# An antibody Fv against bacterial DNA polymerase subunit beta, replacement by replacement

A tyrosine in a strand near the target's C-terminus was the landmark of this site, offering an aromatic ring beside backbone groups available for hydrogen bonding. Nearby helices and loops added hydrophobic side chains and several polar ones. The target was bacterial DNA polymerase subunit beta, and the sequence used may be one domain of it.

Target sequence: MEQIQEFCQRWQVTEFALFGSVLRDDFRTDSDIDILITFSPTAKRGLTETLQMRDELQAIFNRPVDLIVKAAIERSENWLRRKNILESAQVIYAA

Starting Fv: VH: EVQLVQSGAEVKKPGASVKVSCKASGYGFAVYSYHWVRQAPGQGLEWIGGILPLLGQIKYRQKFQGRVTMTADTSTSTVYMELSSLRSEDTAVYYCARGKVVLTPYGEINLISVWGQGTLVTVSS VL: DVQVTQSPSSLSASVGDRVTITCRSSQSALYSNGKNYLSWYLHKPGKAPQLLIYEASNRASGVPDRFSGSGSGTDFTLTISSLQPEDFATYYCMQNDDGYLTFGQGTKVEIK

Predicted structure:
């Protein structure tokens, strides 16, 4: 838990949520962790930072991580995927 | 609807150990926290400790540190509490409870809303 | 260590009475997000505890509106506006302290 708090503070993440198989009965010890994050409006983020964030989260959870930005999903044309992720996500960090 | 179903009543002698199980129904076992709370006769509720299966995080009340072990089995959606070196004052109803976990910059918050039926543990000679 | 004290330890009341229970903590439950992480529970003999109020003032799902919570910081109150037969129970407040949970000693509400 402290590692997630430090990660969120350093990367200016204001909300960190889980979705996908971790919320279902088919979650295994080797399952990917699906993560939905929200940034502070002033956070700087590019492709390099996104890859580094994913690598850090993979070390924290000790398994593959699928990292999705909430703003990107909110703009997605795939309305069903947008609805399913946003309605099912469980927040585990909030600034 | 989530339910927590605990193992049955136990009678133990002083110095023995007891292991109580708590099986969670419903989804998302690993992302919730699970807590053990007991009530001795004539006493209030006493928090013993909690476990978060997703991260393997465990916290114990200092009073129980060294005598309590909590474990979780994701494949069966079951949490366990083992209490060793039992004394008569450990006679109590032991509850498991499930909480939503929210981290803030200033601390971890557990919101407990689902409780098991309780397990009576009696310690007598 | 956080200490949480309830008052009174017990009380006797009749159906229809207004009941007030207080909870005082040695450490503020108010976080920088403006929320108080203090909960209230009801517990009857032979039954599991039941969540009544979370975040000091929010009723849990299915909890009747005669139950209300108020307060902030270190002082909190549970009010039952018109006591019903099913409300005779022991009530507990509970405070979060960075993953450690502390219950008050309980307030037993008995029929007069």
């Amino acid at each position: 838990m402290e590692q997630i708090q430090e990660f969120c503070q350093r990367w200016q993440v204001t909300e960190f949520a889980l979705f996908g198989s971790v919320l279902r009965d088919d979650f295994r010890t080797d399952s990917d962790i699906d993560i939905l994050i929200t940034f502070s409006p002033t956070a700087k983020r590019g492709l390099t930072e996104t890859l580094q964030m994913r690598d850090e989260l993979q070390a924290i959870f000790n398994r593959p991580v699928d990292l999705i930005v909430k703003a990107a999903i909110e703009r997605s044309e795939n309305w069903l995927r947008r609805k399913n992720i946003l309605e099912s996500a469980q927040v585990i960090y909030a600034a | 609807e989530v339910q927590l179903v605990q193992s049955g009543a136990e009678v133990k002698k002083p110095g023995a150990s007891v292991k109580v199980s708590c099986k969670a129904s419903g989804y998302g076992f690993a992302v919730y926290s699970y807590h053990w709370v007991r009530q001795a006769p004539g006493q209030g509720l006493e928090w013993i400790g909690g476990i978060l299966p997703l991260l393997g995080q465990i916290k114990y009340r200092q009073k129980f540190q060294g005598r309590v072990t909590m474990t979780a089995d994701t494949s069966t959606s079951t949490v366990y509490m083992e209490l060793s070196s039992l004394r008569s004052e450990d006679t109590a109803v032991y509850y498991c409870a499930r909480g939503k976990v929210v981290l803030t910059p200033y601390g971890e918050i557990n919101l407990i809303s689902v409780w098991g039926q309780g397990t009576l543990v009696t310690v007598s000679s | 260590d956080v200490q949480v004290t309830q008052s009174p330890s017990s009380l006797s009341a009749s159906v229809g009475d207004r009941v007030t229970i207080t909870c005082r903590s040695s450490q503020s439950a108010l976080y920088s997000n403006g929320k108080n992480y203090l909960s209230w529970y009801l517990h009857k003999p032979g039954k599991a505890p039941q969540l009544l109020i979370y975040e000091a003032s929010n009723r849990a799902s299915g909890v009747p509106d005669r139950f209300s919570g108020s307060g902030s910081g270190t002082d909190f109150t549970l009010t039952i506006s018109s006591l019903q037969p099913e409300d005779f129970a022991t009530y507990y407040c509970m405070q979060n302290d960075d993953g450690y949970l502390t219950f008050g000693q309980g307030t037993k509400v008995e029929i007069k």

All effects on binding described here, like the structures behind them, were predicted by computation and not measured. Binder residues carry the label VH or VL, and numbering runs sequentially along each chain instead of following an antibody scheme.

In the starting model, CDR-H1 lay against target L18, V22 to D25, F27 and Q90, while CDR-H2 covered target M1, I4, V22, F27 and F61. CDR-H3 ran along the strand bearing the tyrosine, target Y93, and reached the helix containing I4, Q5 and Q9.

## Step 1: VH G28T

The replacement VH G28T, in CDR-H1, was predicted to weaken binding. The glycine had made a backbone-to-backbone hydrogen bond with target L23, whereas the threonine variant could not be placed reliably on the target. A branched side chain may have hindered that close approach, or disfavored a backbone shape that glycine adopts easily. The starting design was kept.

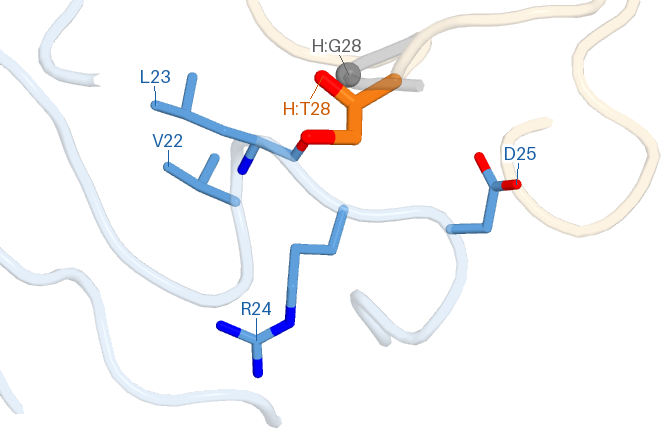
Close-up of VH G28T, with the old side chain in gray, the new one in orange, and target V22, L23, R24 and D25 in blue. These views use one predicted model apiece and draw its polar contacts as dashes; only those that persist from model to model count as bonds in the text.

## Step 2: VH Q57I and L103Y

With VH Q57I in CDR-H2 and VH L103Y in CDR-H3, the modelled interaction got much weaker. VH Q57 had rested against target M1. VH L103 had nestled among target M1, I4, Q5 and Y93 while its backbone hydrogen-bonded to the backbone of I92 and A94.

No dependable arrangement emerged for the variant. Burying a tyrosine hydroxyl without a partner could have been costly, but the two replacements could not be judged separately. Neither was carried forward.

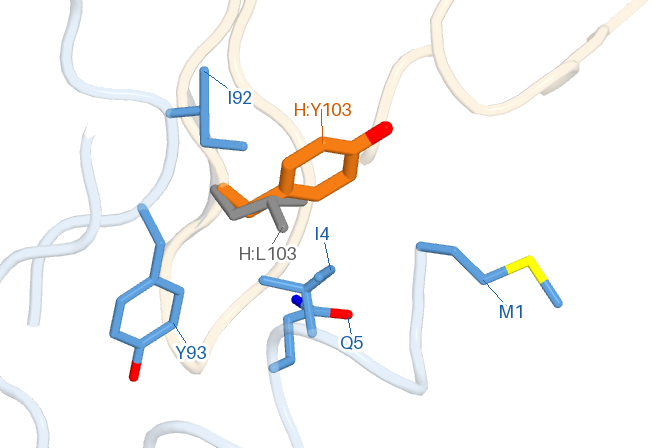
VH L103Y shown with target M1, I4, Q5, I92 and Y93.

## Step 3: VH Y27M and V102Y

Combining VH Y27M in CDR-H1 with VH V102Y in CDR-H3 left predicted binding essentially unchanged. Methionine kept the old tyrosine's contact with target R24 but lost D25. VH V102 had grazed target V91, I92 and A94, and the tyrosine that replaced it grazed only I92. Elsewhere, VH P105 gained a backbone hydrogen bond to target Q5. Small gains and losses may have cancelled, and the start remained the best design so far.

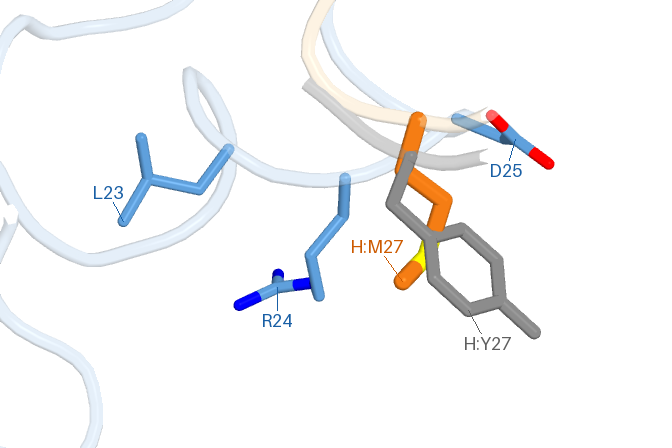
VH Y27M beside target L23, R24 and D25.

## Step 4: VH L103F

On its own, VH L103F was predicted to stabilize the complex. Phenylalanine preserved the backbone hydrogen bonds to target I92 and A94 and stayed against Y93, although leucine's contacts with M1, I4 and Q5 fell away. Next door, VH V102 settled against target Y93. Meanwhile VH L52 lost target M1, and VH P105 lost its backbone hydrogen bond to target Q9.

The gain evidently did not come from touching more residues. A plausible reading is that a flat, nonpolar ring fitted better beside target Y93. This variant became the best design so far.

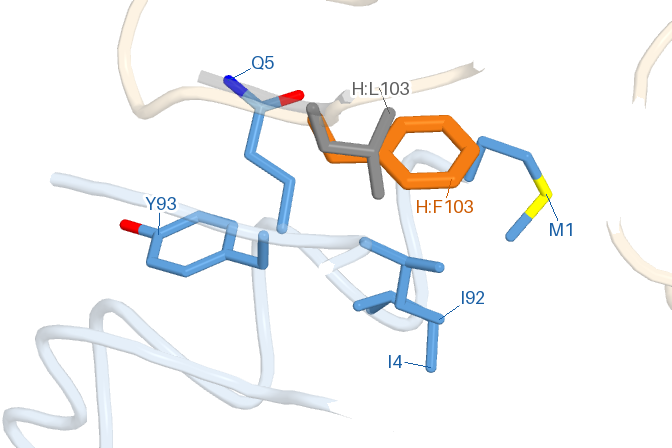
VH L103F among target M1, I4, Q5, I92 and Y93.

## Step 5: VH F103L and P105I

The CDR-H3 pair VH F103L and P105I was predicted to weaken binding sharply. Phenylalanine had lain against target Y93, and proline against Y93 and A95, but the variant's position was too uncertain to assign new contacts. Returning to leucine undid step 4, and the size of the drop suggested a further cost from losing proline, whose ring restricts the backbone. Both replacements were discarded.

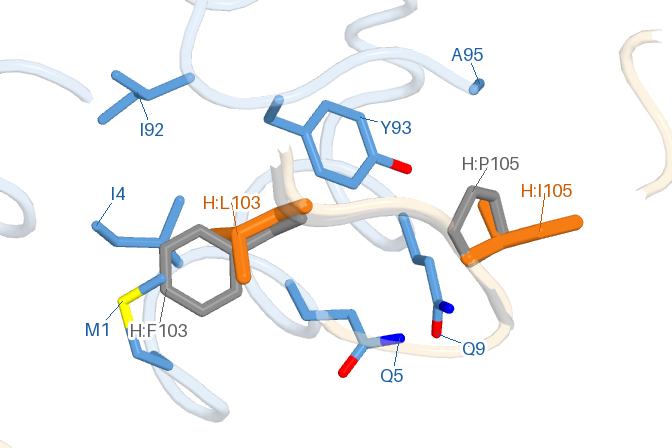
VH F103L and P105I with target M1, I4, Q5, Q9, I92, Y93 and A95.

## Step 6: VH P105K

The modelled interaction became far weaker with VH P105K. Where proline had sat against target Y93 and A95, lysine leaned on Q9 in the helix. A long, flexible, charged side chain probably reproduced neither proline's compact fit at the end of the strand nor its hold on the loop's shape. Proline stayed.

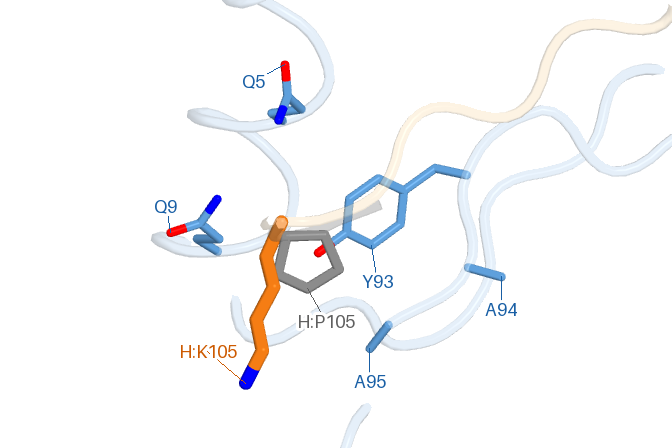
VH P105K near target Q5, Q9, Y93, A94 and A95.

## Step 7: VH V31Y and T104S

Together, VH V31Y in CDR-H1 and VH T104S in CDR-H3 were predicted to destabilize the complex severely. The valine had made hydrophobic contact with target V22 and L23, and the threonine had formed a backbone hydrogen bond to target Q5. The variant gave no trustworthy bound structure.

Serine could in principle keep a backbone bond, so crowding by the much larger tyrosine was a reasonable suspicion, though an untested one. The best design so far was unchanged.

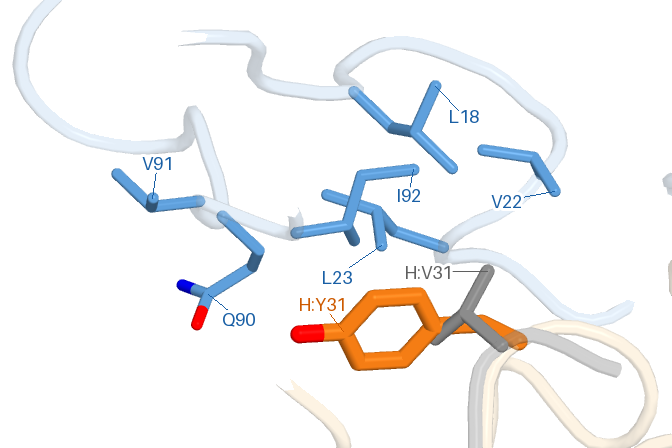
VH V31Y with target L18, V22, L23, Q90, V91 and I92.

## Step 8: VH V102L

VH V102L, in CDR-H3, was predicted to strengthen binding. Valine had pressed against target Y93, and leucine kept that contact while adding I92. With an extra carbon and a branch point farther from the backbone, leucine seemed to cover more of the strand's nonpolar surface. It was carried forward alongside VH F103.

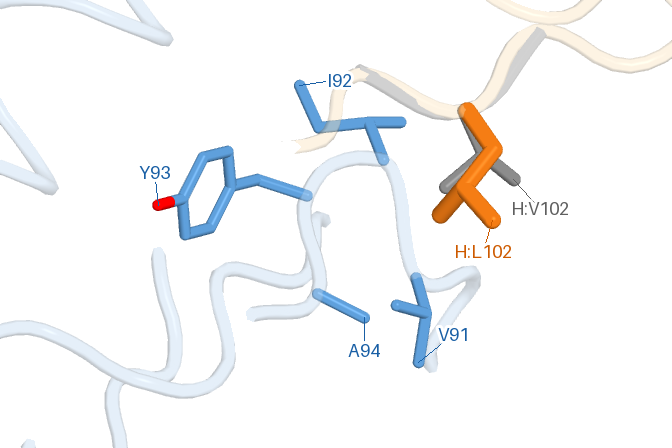
VH V102L alongside target V91, I92, Y93 and A94.

## Step 9: VH F103L

When VH F103L was made alone in this new background, the modelled interaction got weaker. Phenylalanine had contacted target I4 and Y93. Leucine touched those as well as M1 and Q5, the backbone bonds to I92 and A94 persisted, and VH L52 regained target M1.

As in step 4, the wider spread of contacts belonged to the less favored residue, so the contacts alone did not explain the result. The ring's shape and rigidity may have mattered more. Phenylalanine was retained.

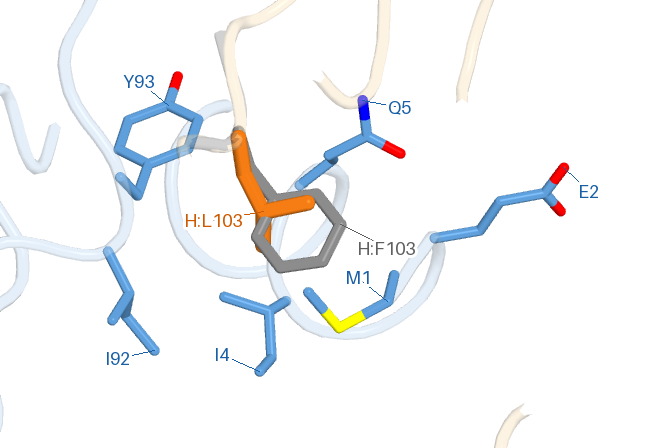
VH F103L among target M1, E2, I4, Q5, I92 and Y93.

## Step 10: VH L54Y

In CDR-H2, VH L54Y was predicted to weaken binding greatly. Leucine had bridged target V22 and F61, both hydrophobic helix residues, and with tyrosine no reliable binding geometry was found. The patch may have lacked room for a rigid ring or a partner for its hydroxyl. Leucine was kept.

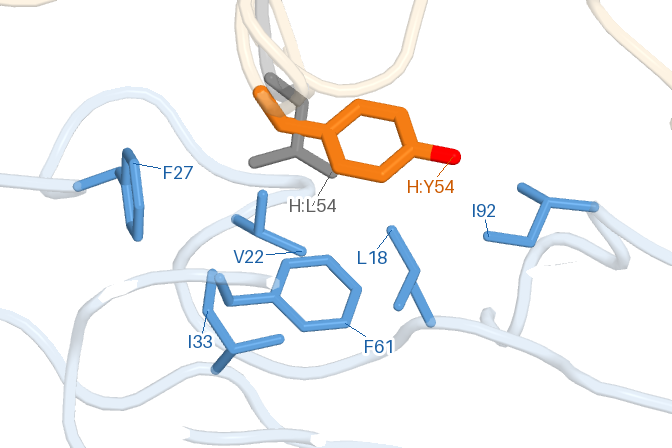
VH L54Y with target L18, V22, F27, I33, F61 and I92.

## Step 11: VH L102Y

VH L102Y made the modelled interaction much weaker. Leucine had lain firmly against target I92 and Y93, whereas tyrosine only brushed V91 and I92. Tyrosine had also made little contact here in step 3, but there it displaced a valine with little to lose. The larger ring apparently could not settle against the strand as leucine did, and the replacement was dropped.

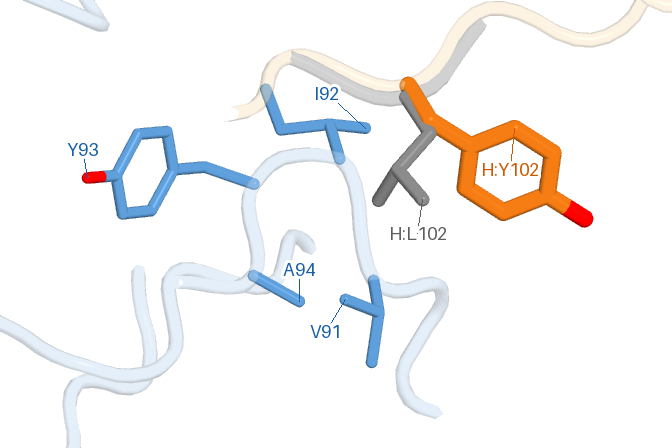
VH L102Y beside target V91, I92, Y93 and A94.

## Step 12: VH Q57S and V101K

VH Q57S in CDR-H2, made with VH V101K in CDR-H3, was predicted to stabilize the complex. Glutamine had only skimmed target E2, while serine formed a hydrogen bond to it, a natural pairing of hydroxyl and carboxylate. Lysine, like the valine before it, made only glancing contact with target V91 and I92, but neighboring VH L102 now reached V91.

The new hydrogen bond, the broader coverage of the strand, or both could have contributed, so neither replacement could take the credit alone. Both entered the best design so far.

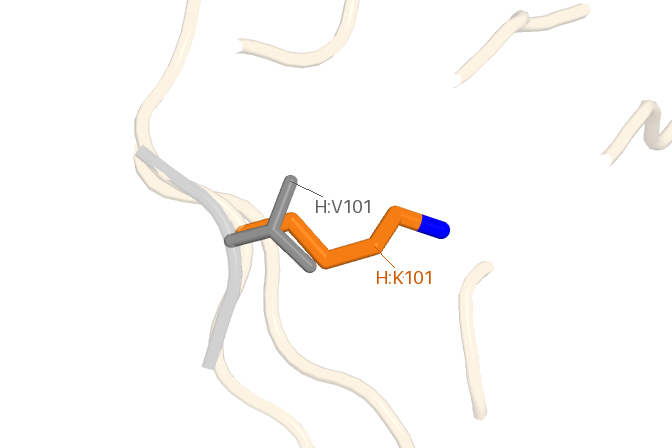
VH V101K, with no target residue near enough to be drawn.

## Step 13: VH G28S and L54Y

A large destabilization of the complex was predicted for VH G28S with VH L54Y. Glycine's backbone bond to target L23 gave way to a serine hydrogen bond with the backbone of V22 and contacts with L23 and R24. Tyrosine kept only target F61 from leucine's V22, F27 and F61. In addition, VH Y27 lost target R24 and D25, and VH S57 lost its bond to target E2.

These scattered losses suggested that both loops had shifted. VH L54Y had been very damaging alone in step 10, so the serine's share was unclear. Neither was kept.

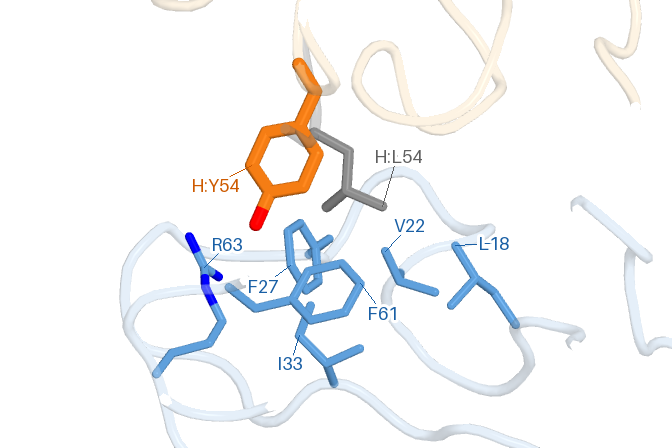
VH L54Y with target L18, V22, F27, I33, F61 and R63.

## Step 14: VL S32G

The modelled interaction stayed about the same with VL S32G, in CDR-L1. Neither serine nor glycine made lasting contact with the target, consistent with an interface carried by VH. The replacement was not adopted.

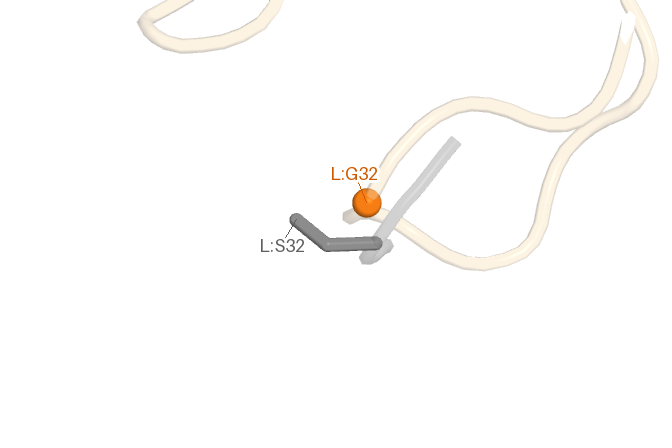
VL S32G, with no target residue close enough to appear.

## Step 15: VH K101V and P105N

VH K101V and P105N, both in CDR-H3, were predicted to weaken binding substantially. VH position 101 remained at the fringe of target V91 and I92. Asparagine exchanged proline's nonpolar fit against target Y93 and A95 for hydrogen bonds to Q9 and Y93, and also rested against Q9. Farther away, VH L54 lost target V22 and F27, and VH S57 lost its bond to target E2.

The new hydrogen bonds apparently did not compensate. The result echoed step 6, although removing the lysine may also have mattered, and the pair was set aside.

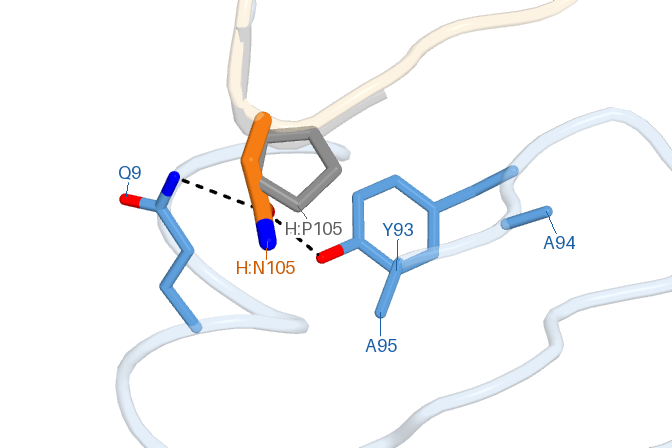
VH P105N near target Q9, Y93, A94 and A95.

## Step 16: VH P105F

With VH P105F, the modelled interaction got far weaker. Proline had fitted against target Y93 and A95, and the phenylalanine variant could not be positioned with confidence. Aliphatic, charged, polar and aromatic residues had now all appeared here in much poorer variants, suggesting that proline's compact shape and backbone restraint counted for more than hydrophobicity. Proline was retained.

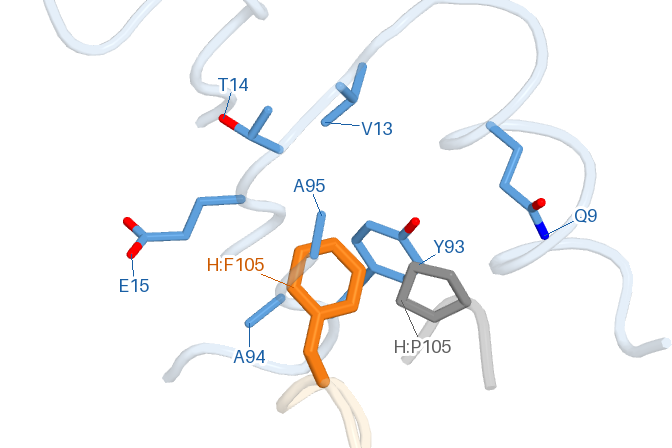
VH P105F laid onto the earlier design's pose, with target Q9, V13, T14, E15, Y93, A94 and A95.

## The best design and what the target wanted

The best design overall came from step 12 and carried VH Q57S, V101K, V102L and L103F. It was predicted to bind much more strongly than the start, and its interface was modelled with confidence.

Final Fv: VH: EVQLVQSGAEVKKPGASVKVSCKASGYGFAVYSYHWVRQAPGQGLEWIGGILPLLGSIKYRQKFQGRVTMTADTSTSTVYMELSSLRSEDTAVYYCARGKKLFTPYGEINLISVWGQGTLVTVSS VL: DVQVTQSPSSLSASVGDRVTITCRSSQSALYSNGKNYLSWYLHKPGKAPQLLIYEASNRASGVPDRFSGSGSGTDFTLTISSLQPEDFATYYCMQNDDGYLTFGQGTKVEIK

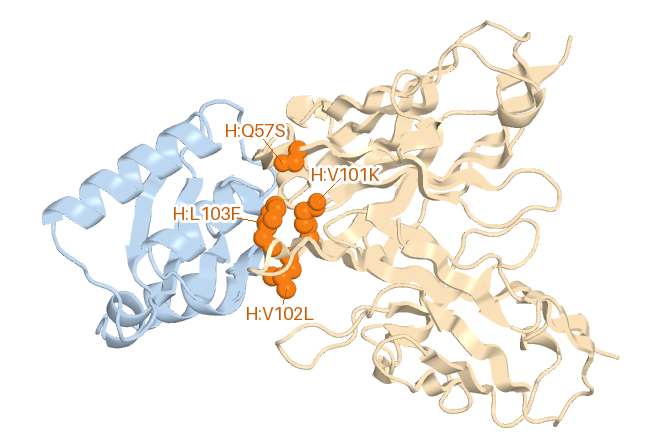
The whole final complex, with the target in pale blue, the binder in pale orange and the side chains that differ from the start as orange spheres.

The predictions favored a CDR-H3 that paired with the target's last strand and covered its nonpolar side chains. That meant leucine at VH 102 against target V91, I92 and Y93; phenylalanine at VH 103 between Y93 and the first helix, with backbone bonds to I92 and A94; and proline at VH 105 against Y93 and A95.

On the hydrophobic patch around target V22, L23, F27 and F61, they favored keeping the modest aliphatic side chains of VH V31 and L54, with glycine at VH 28 for the backbone bond to target L23. Serine at VH 57, bonded to target E2, was favored in combination with lysine at VH 101. VH E108 lay close to the same target glutamate, a possible repulsion that was never tested.

The predictions argued against replacing VH P105, putting threonine at VH 28, or exchanging the leucines at VH 54 and 102 for tyrosine. Tyrosine at VH 31 or 103 was also suspect, though tried only in paired replacements. Across the site, they appeared to favor a side chain of fitting shape over one that merely added bulk or contacts.